Mutating an antibody against a Rieske domain protein

The surface that this antibody covered, on a Rieske domain-containing protein from Actinomycetes, was a patchwork of strands, loops and short helices, with acidic side chains scattered among aliphatic residues and a tryptophan. All structures and binding outcomes here were computational predictions, and none was measured.

Target sequence: MTDREPTWLPAGSRADLAAEGALVVSGPRGAIAVFDTPEGPRALSDTCTHGQASLCEGWVEDGTVECPAHLAVFSLRTGQALSGPATEPATAYRVEVRGDTVGVLLDATGPEGAG

Starting antibody variable domains: VH: EVQLVESGGGLVQPGGSLRLSCAASGFSFSSSRMNWVRQAPGKGLEWVGEILHGGTGYTTHYAESVKGRFTISRDDSKNSLYLQMNSLKTEDTAVYYCARFQRPRRYGGRILAPESPWGQGTTVTVSS VL: DIVMTQTPLSLSVTPGQPASISCKSSQSLLEGDRYTYLNWVLQKPGQSPQRLIYEVSNRYSGVPDRFSGSGSGTDFTLKISRVEAEDVGVYYCMQDLNGYTFGQGTKLEIK

The two are predicted to dock like this:
């Protein structure tokens, strides 16, 4: 087991996130979507667990994102599938802003993302 | 400033090949759906194809008229979009535009539509 | 493929008069009761295309308010309340629900 800090993966500038509403960055386990929300940036694995669709292209409202292909809804905080057809959660990542850059914390083994 | 600049057009014989490039700046290229659209002389706009971002595995889709002959690719590290055109026909003669067609998002109770620029175009002429 | 059909294909309008362009899609462009994937694009003479309207009726920044869009489902209309000389060009409707397709274009000229 290790004590090392999680890897910080830059996703883009604060300005780009605000203008786009969401950004996509390539992570070691696949693409990660970072969403601009009133409560702060949120990050989920980008591939909808129901099928091959991108959550960053989905509809964001009230702390949720709706998958554009089959309208499955996920919590932006936890990744939990909130309405069908998806039943498997998306992976939630912590977001940390450093200066002008929004980044995703890649936690090698921790289960901390639930909650 | 948001910009798309196409290059690589020219004169080529039927059956030949040509590779177009599009350099992008001023927006998050890696998060964007990118497209090629063409316009034959005196004709309307025709979608050629698209390449999606890494979240989809860089999925591509093509108009039937070019399927099997044209390949779209991208290099996110260079903010560049490419169109490889093989087995060119005289009916492929057109101005080729690269364009960003971003799907709007609901954001905070309103629809957010990020900028969707078009380039200035590059001309491909396929002639004997 | 979703087919987009524009009428008329050509308009000649006296300056200051209104213009109206119809666009029909072969299937509904409404997805999930939430968004209608209908856009309007203008290509002025000698220029690359430019965006005018997204989601039926929303003007892009810099587009004059004399341009308005309306419609639903499969039937859409672009109106120009008072045509000006700078409005000449070819107007295309475009769907972005499934792939992308353009109407045939409507050429607007000044009488």

Residues are numbered sequentially along each chain, and the antibody's are marked heavy or light. At the start, heavy R33, R100 and R106 formed salt bridges with target E57, E20 and E61, respectively. Heavy S31 and H53 lay against the strand carrying target L23 and V24, while heavy R106 and I111 and light R34 and Y35 gathered around target W59. Each candidate was made from the template, meaning the best design so far, and compared with it.

The first candidate carried heavy R33L and H53G and was a far poorer predicted binder. In the template, heavy R33 in CDR-H1 paired with target E57, while heavy H53 in CDR-H2 rested against target V24 and C56 and hydrogen-bonded to target S54 and E57. Leucine has no charge and glycine no side chain, so the pair probably stripped target E57 of its partners. The candidate could not be placed reliably on the target.

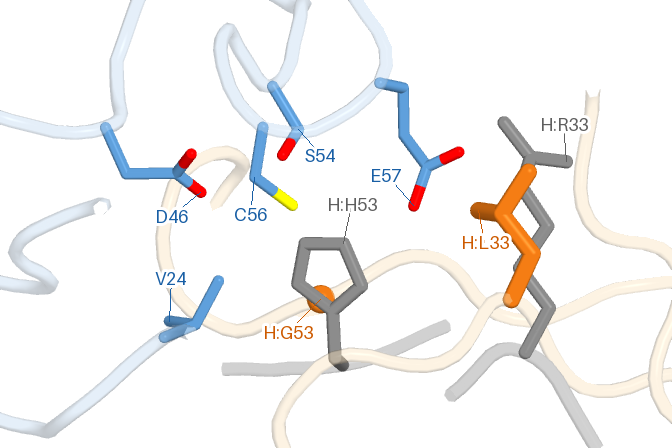
Heavy H53G and R33L near target V24, S54, C56 and E57, with old side chains gray, new ones orange and target residues blue. In every panel, a dashed line is a polar contact in that particular model; the text goes by what most predictions agree on, which may be fewer bonds.

Heavy G55E with R105K was far inferior by the score. Heavy G55 in CDR-H2 had grazed target V24, A31, D46 and T47, and heavy R105 in CDR-H3 had hydrogen-bonded to the backbone of target E20 and C56. No dependable model of the new complex emerged. A glutamate may have been crowded there or repelled by target D46, though this pair alone could not separate the two mutations.

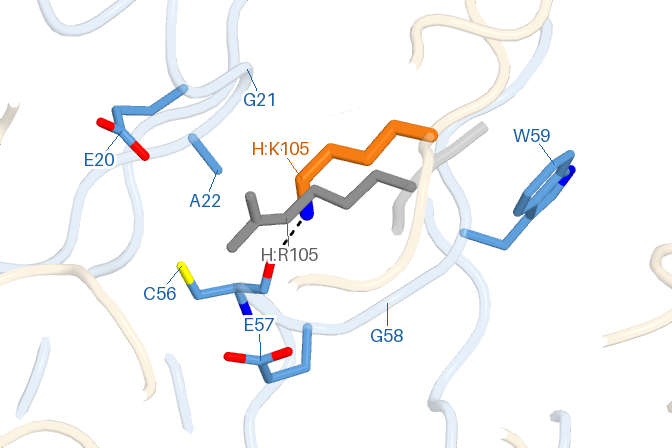
Heavy R105K with target E20, G21, C56 and E57.

Combining heavy G55Y and I111V also gave a much poorer predicted binder. Tyrosine put a large ring where glycine had sat close to the target, and valine shortened a CDR-H3 side chain that had leaned on target W59. The binding arrangement was uncertain. Since tyrosine is neutral, limited room or a need for glycine's flexible backbone would explain both substitutions at heavy 55 better than charge alone.

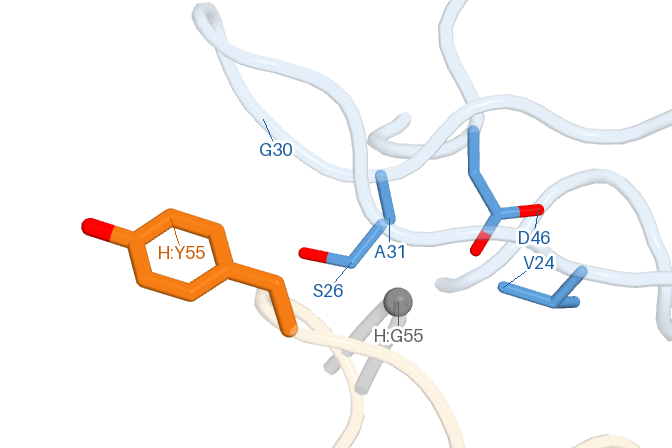
Heavy G55Y, laid onto the template's pose, near target V24, S26, A31 and D46.

The candidate with heavy G55D and Y107W was far inferior by the score. Heavy Y107 in CDR-H3 had both touched and hydrogen-bonded to target D36, and tryptophan is bulkier and lacks its hydroxyl. The new contacts could not be trusted. Three different replacements of heavy G55 had now accompanied large losses, which suggested that glycine mattered, although each came with a second mutation.

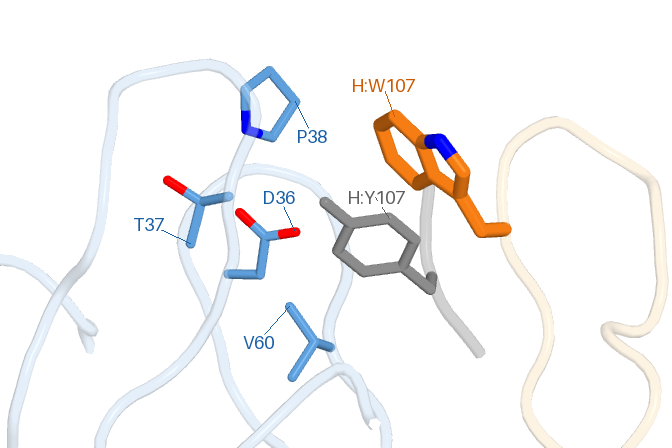
Heavy Y107W, laid onto the template's pose, near target D36, T37, P38 and V60.

Heavy R33K and light E31F together made a poorer predicted binder. The lysine kept the salt bridge to target E57, and light F31 in CDR-L1 reached target A69 and L71, where the glutamate had made no lasting contact. However, heavy H53 lost its hydrogen bond to target E57. Arginine's broad charged end may have organized that polar cluster in a way lysine could not, and the added hydrophobic contact brought no net gain.

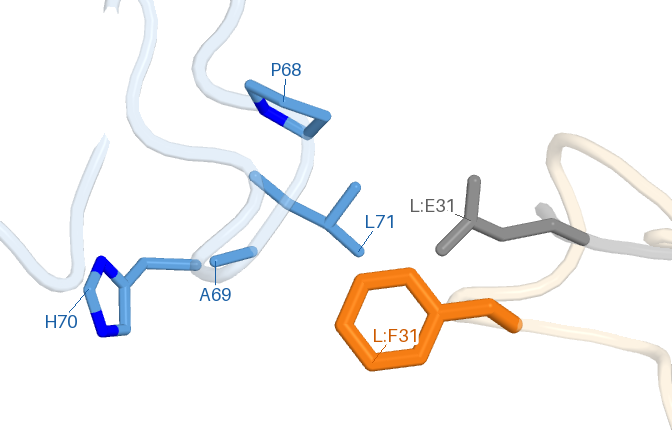
Light E31F beside target P68, A69, H70 and L71.

With heavy S28T and R105K, the design was inferior by the score. Heavy S28 in CDR-H1 had only skimmed the surface, whereas threonine hydrogen-bonded to target D16 and lay against it and target L23. Heavy K105 kept the backbone bond to target C56 and touched target G21, A22 and V60, but lost the bond to the target E20 backbone. Heavy Y107 also gained contact with target P38. The lost bond may have mattered, but the contacts did not clearly explain the decline.

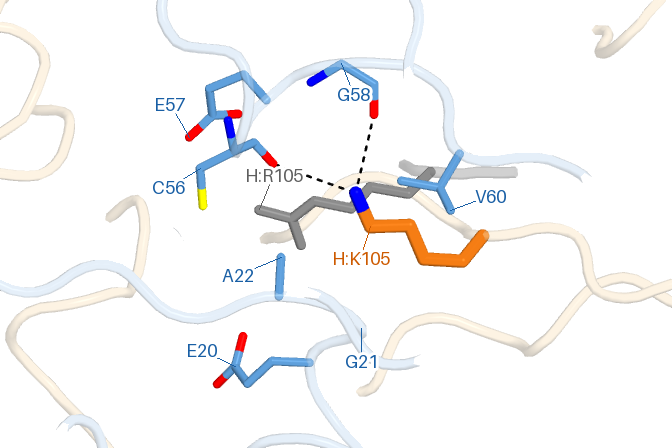
Heavy R105K among target E20, G21, A22, C56 and V60.

Heavy L112V plus light R34G came out about level with the template. The valine in CDR-H3 settled against target E20, which leucine had only brushed. Glycine in CDR-L1 gave up the arginine's contact with target W59 and its salt bridge to target E66. Elsewhere, heavy S30 and S31 engaged target V24 more fully, and heavy R105 gained a salt bridge to target E20. Either gains offset losses or light R34 contributed little, and the template was kept.

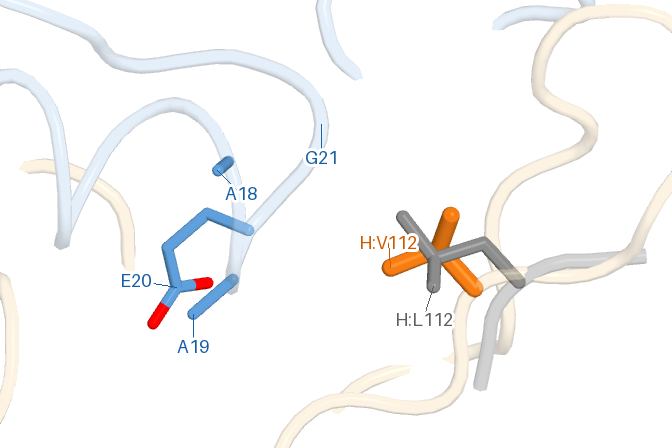
Heavy L112V next to target A18, A19, E20 and G21.

The pairing of heavy R103Y and R105S was a far poorer predicted binder. Heavy R103 had made only glancing contact with target E57, but heavy R105 had spanned the backbones of target E20 and C56, a reach that serine lacks. Removing two positive charges from CDR-H3 may also have weakened its attraction to this acidic surface. No reliable complex was available to check either idea.

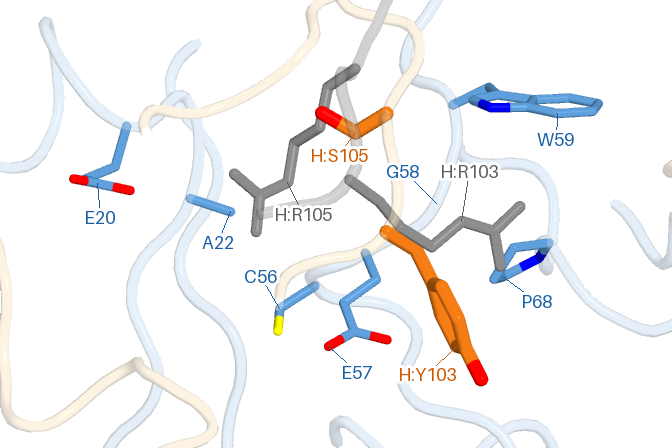
Heavy R105S and R103Y near target E20, C56, E57 and W59.

Heavy R105K with light N98S left the score essentially unchanged. Here lysine preserved the backbone hydrogen bonds to target E20 and C56, while light 98 in CDR-L3 had no stable contact before or after. Heavy Y107 gained a bond to the target D36 backbone, and heavy L112 met target E20. Lysine thus seemed an adequate substitute, which pointed to heavy G55E as the likelier problem in the second candidate.

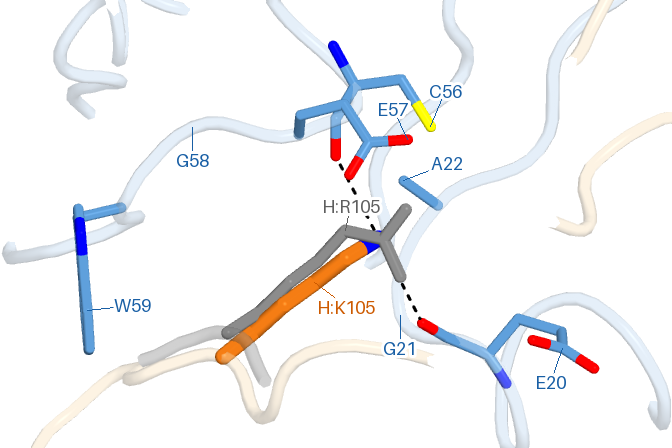
Heavy R105K near target E20, A22, C56 and G58.

Heavy R105K and light Y37K were likewise on a par with the template. Heavy K105 touched target G21 and bonded to the backbone of target C56, though not E20, so losing that bond did not always bring a decline. Light K37 gave up the tyrosine's faint contact with target W59, and light Y35 gained a hydrogen bond to target E66. Neither this pair nor the previous one was carried forward.

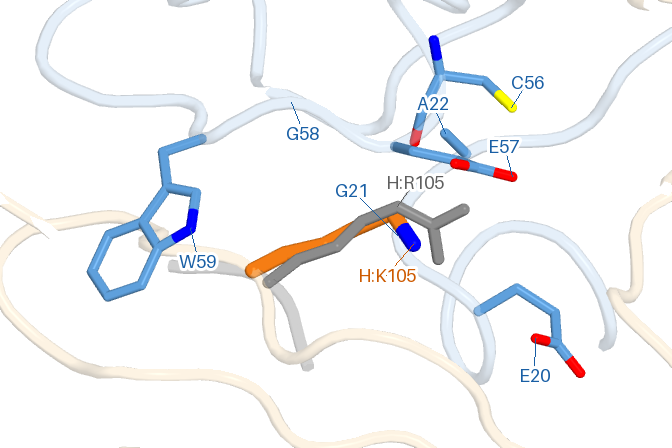
Heavy R105K alongside target E20, G21, C56 and W59.

Light R34Y and Y35E yielded a comparable predicted binder. Both original CDR-L1 residues had lain against target W59, and light R34 had paired with target E66. The new tyrosine touched target L71 instead, the glutamate found no steady partner, and heavy S30 gained a bond to the target V24 backbone. Once again, the light chain's contacts appeared to be replaceable.

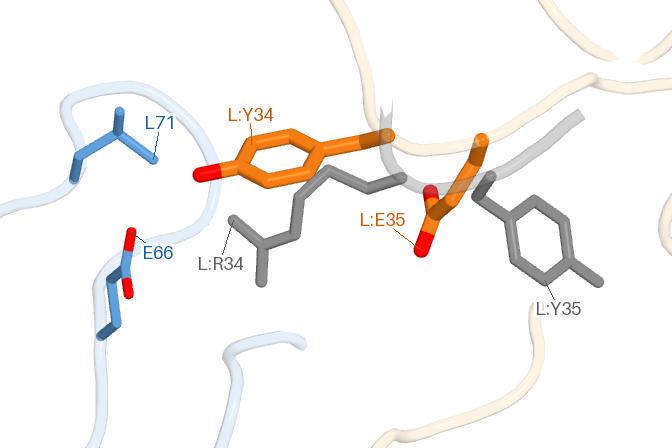
Light R34Y and Y35E near target E66 and L71, with the template laid onto the candidate's pose.

Heavy R100A together with R105W proved far inferior by the score. Both CDR-H3 arginines had held target E20, heavy R100 through its side chain and heavy R105 through its backbone. Alanine cannot form a salt bridge, and a rigid tryptophan is a poor imitation of a flexible cation. The antibody had no convincing placement, plausibly because its hold on target E20 was gone.

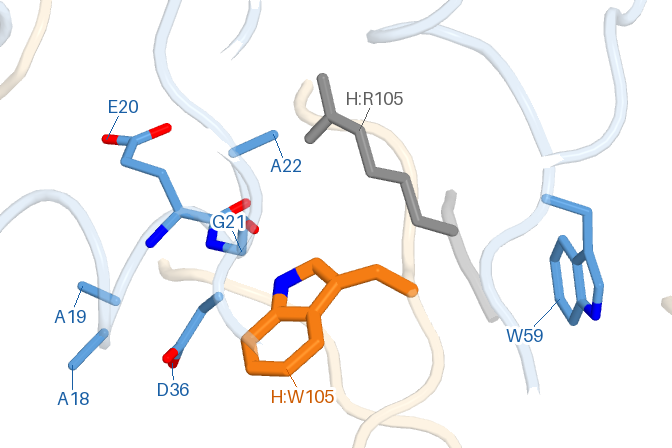
Heavy R105W with target E20, G21, D36 and W59.

The candidate bearing heavy G54R and Y107R was a poorer predicted binder. Heavy G54 in CDR-H2 had just reached target A31, and heavy Y107 had supplied contact and a hydrogen bond at target D36. With the new arrangement unresolved, neither arginine could be singled out. Simply adding positive charge against an acidic target did not help here.

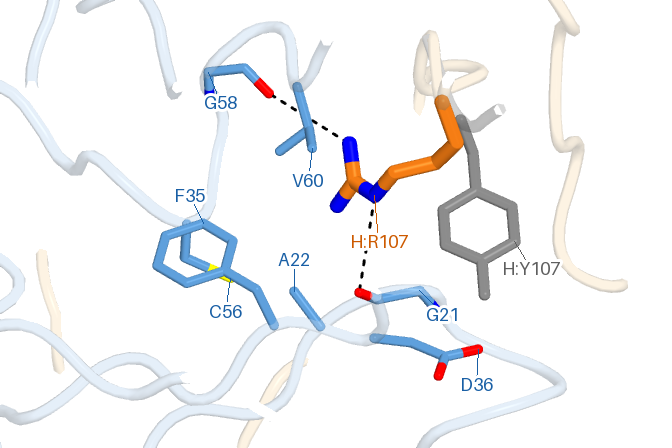
Heavy Y107R near target G21, F35, D36 and V60.

Heavy S28Y and R105N produced a far poorer predicted binder. Tyrosine added bulk where serine had lightly met target D16, E20 and L23. Asparagine can donate hydrogen bonds, but it is neutral and probably too short to link target E20 and C56 as arginine had. As with serine and tryptophan at heavy 105, no trustworthy complex was predicted.

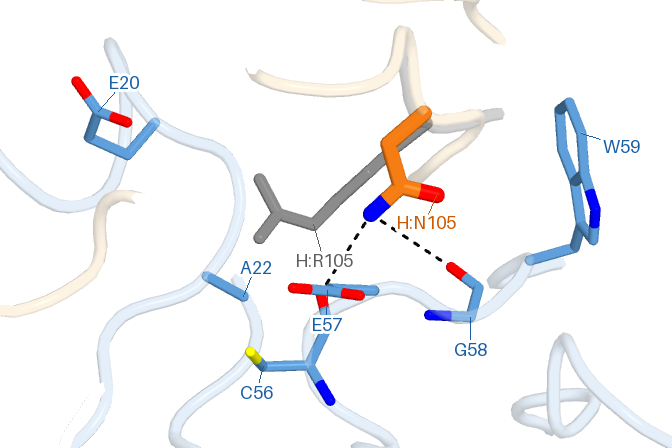
Heavy R105N beside target E20, A22, C56 and E57.

Heavy S30Q and G54V produced a far better predicted binder. Heavy S30 in CDR-H1 had scarcely reached target V24, whereas the longer glutamine hydrogen-bonded to the backbones of target A11 and V24. In CDR-H2, heavy V54 pressed against target V24, where glycine had only grazed target A31. The pair seemed to secure one strand through both its polar backbone and its nonpolar side chain, though neither mutation was tested alone. This candidate became the template.

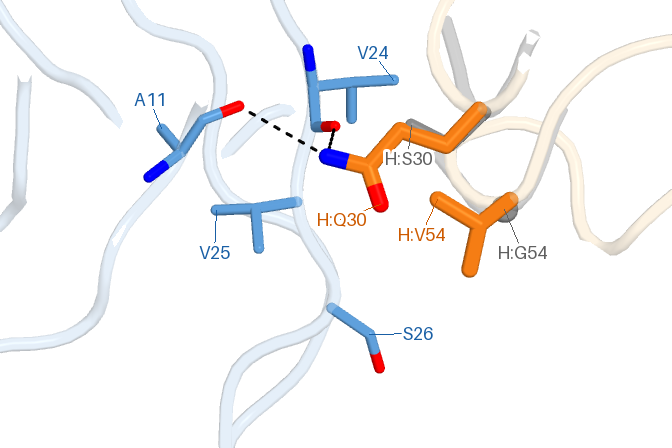
Heavy S30Q and G54V with target A11, V24, V25 and S26.

Added to that template, heavy R105K and G108D were superior by the score. Lysine retained the backbone bonds to target E20 and C56 and leaned on target E57 in place of G21. Heavy G108 in CDR-H3 had lacked a steady contact, but aspartate made a backbone-to-backbone hydrogen bond with target V60 and bonded to the target D62 backbone. Heavy G109 gained a backbone bond to target E61, heavy Y107 bonded to the target G21 backbone, and heavy V54 reached target S26. These gains apparently outweighed placing a negative charge near target E61 and D62. Heavy G108D was the likelier contributor, given the earlier lysine candidates, but it was not isolated. Both mutations were kept.

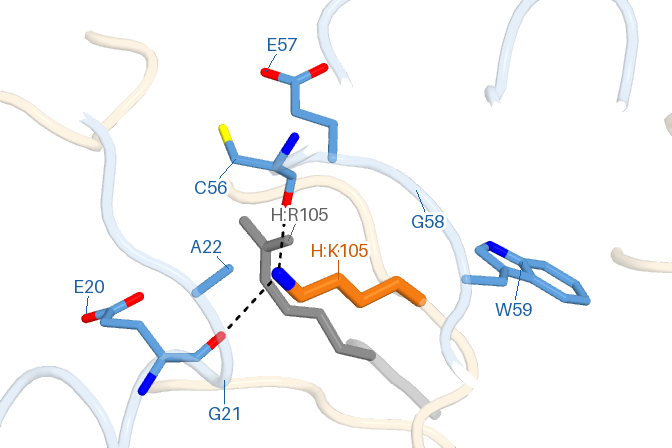
Heavy R105K amid target E20, G21, C56, E57 and W59.

The best design overall therefore carried heavy S30Q, G54V, R105K and G108D, with the light chain unchanged. It was a far better predicted binder than the start, and its interface was modelled with confidence.

Final sequence: VH: EVQLVESGGGLVQPGGSLRLSCAASGFSFQSSRMNWVRQAPGKGLEWVGEILHVGTGYTTHYAESVKGRFTISRDDSKNSLYLQMNSLKTEDTAVYYCARFQRPKRYDGRILAPESPWGQGTTVTVSS VL: DIVMTQTPLSLSVTPGQPASISCKSSQSLLEGDRYTYLNWVLQKPGQSPQRLIYEVSNRYSGVPDRFSGSGSGTDFTLKISRVEAEDVGVYYCMQDLNGYTFGQGTKLEIK

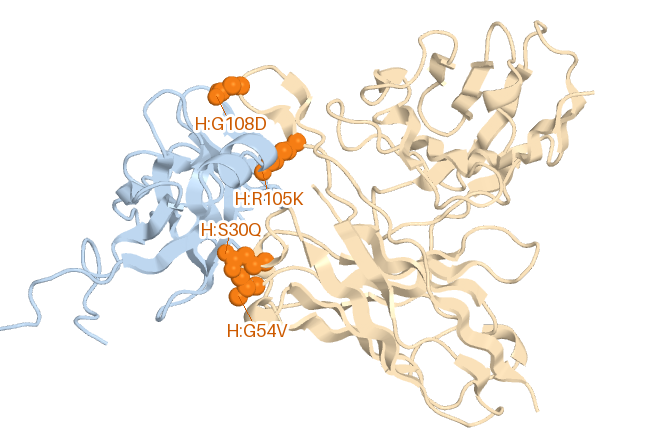
The whole final complex, with the target pale blue, the antibody pale orange and the side chains that differ from the start as orange spheres.

Taken together, the predictions favored an interface carried by the heavy chain. Around target V24, they favored a hydrogen-bonding side chain with glutamine's reach at heavy 30 together with a compact hydrophobic one at heavy 54, alongside heavy S31 and H53. The best design kept arginine at heavy 33 and 100 to pair with target E57 and E20. At heavy 105, the predictions preferred a long, positive hydrogen-bond donor, either arginine or lysine, facing the backbone of target E20 and C56. They also favored keeping heavy Y107 by target D36, and a CDR-H3 that hydrogen-bonded along target V60 to D62 through heavy R106, D108 and G109.

The changes to avoid, with the caution that all were tried in pairs, were replacing heavy G55, putting a neutral residue at heavy 105, removing the partners of target E20 or E57, and placing arginines at heavy 54 and 107. Light chain contacts around target W59 could be traded with little predicted effect. What the favored designs added was mainly hydrogen bonding to the target's backbone, supported by a small patch of nonpolar contact.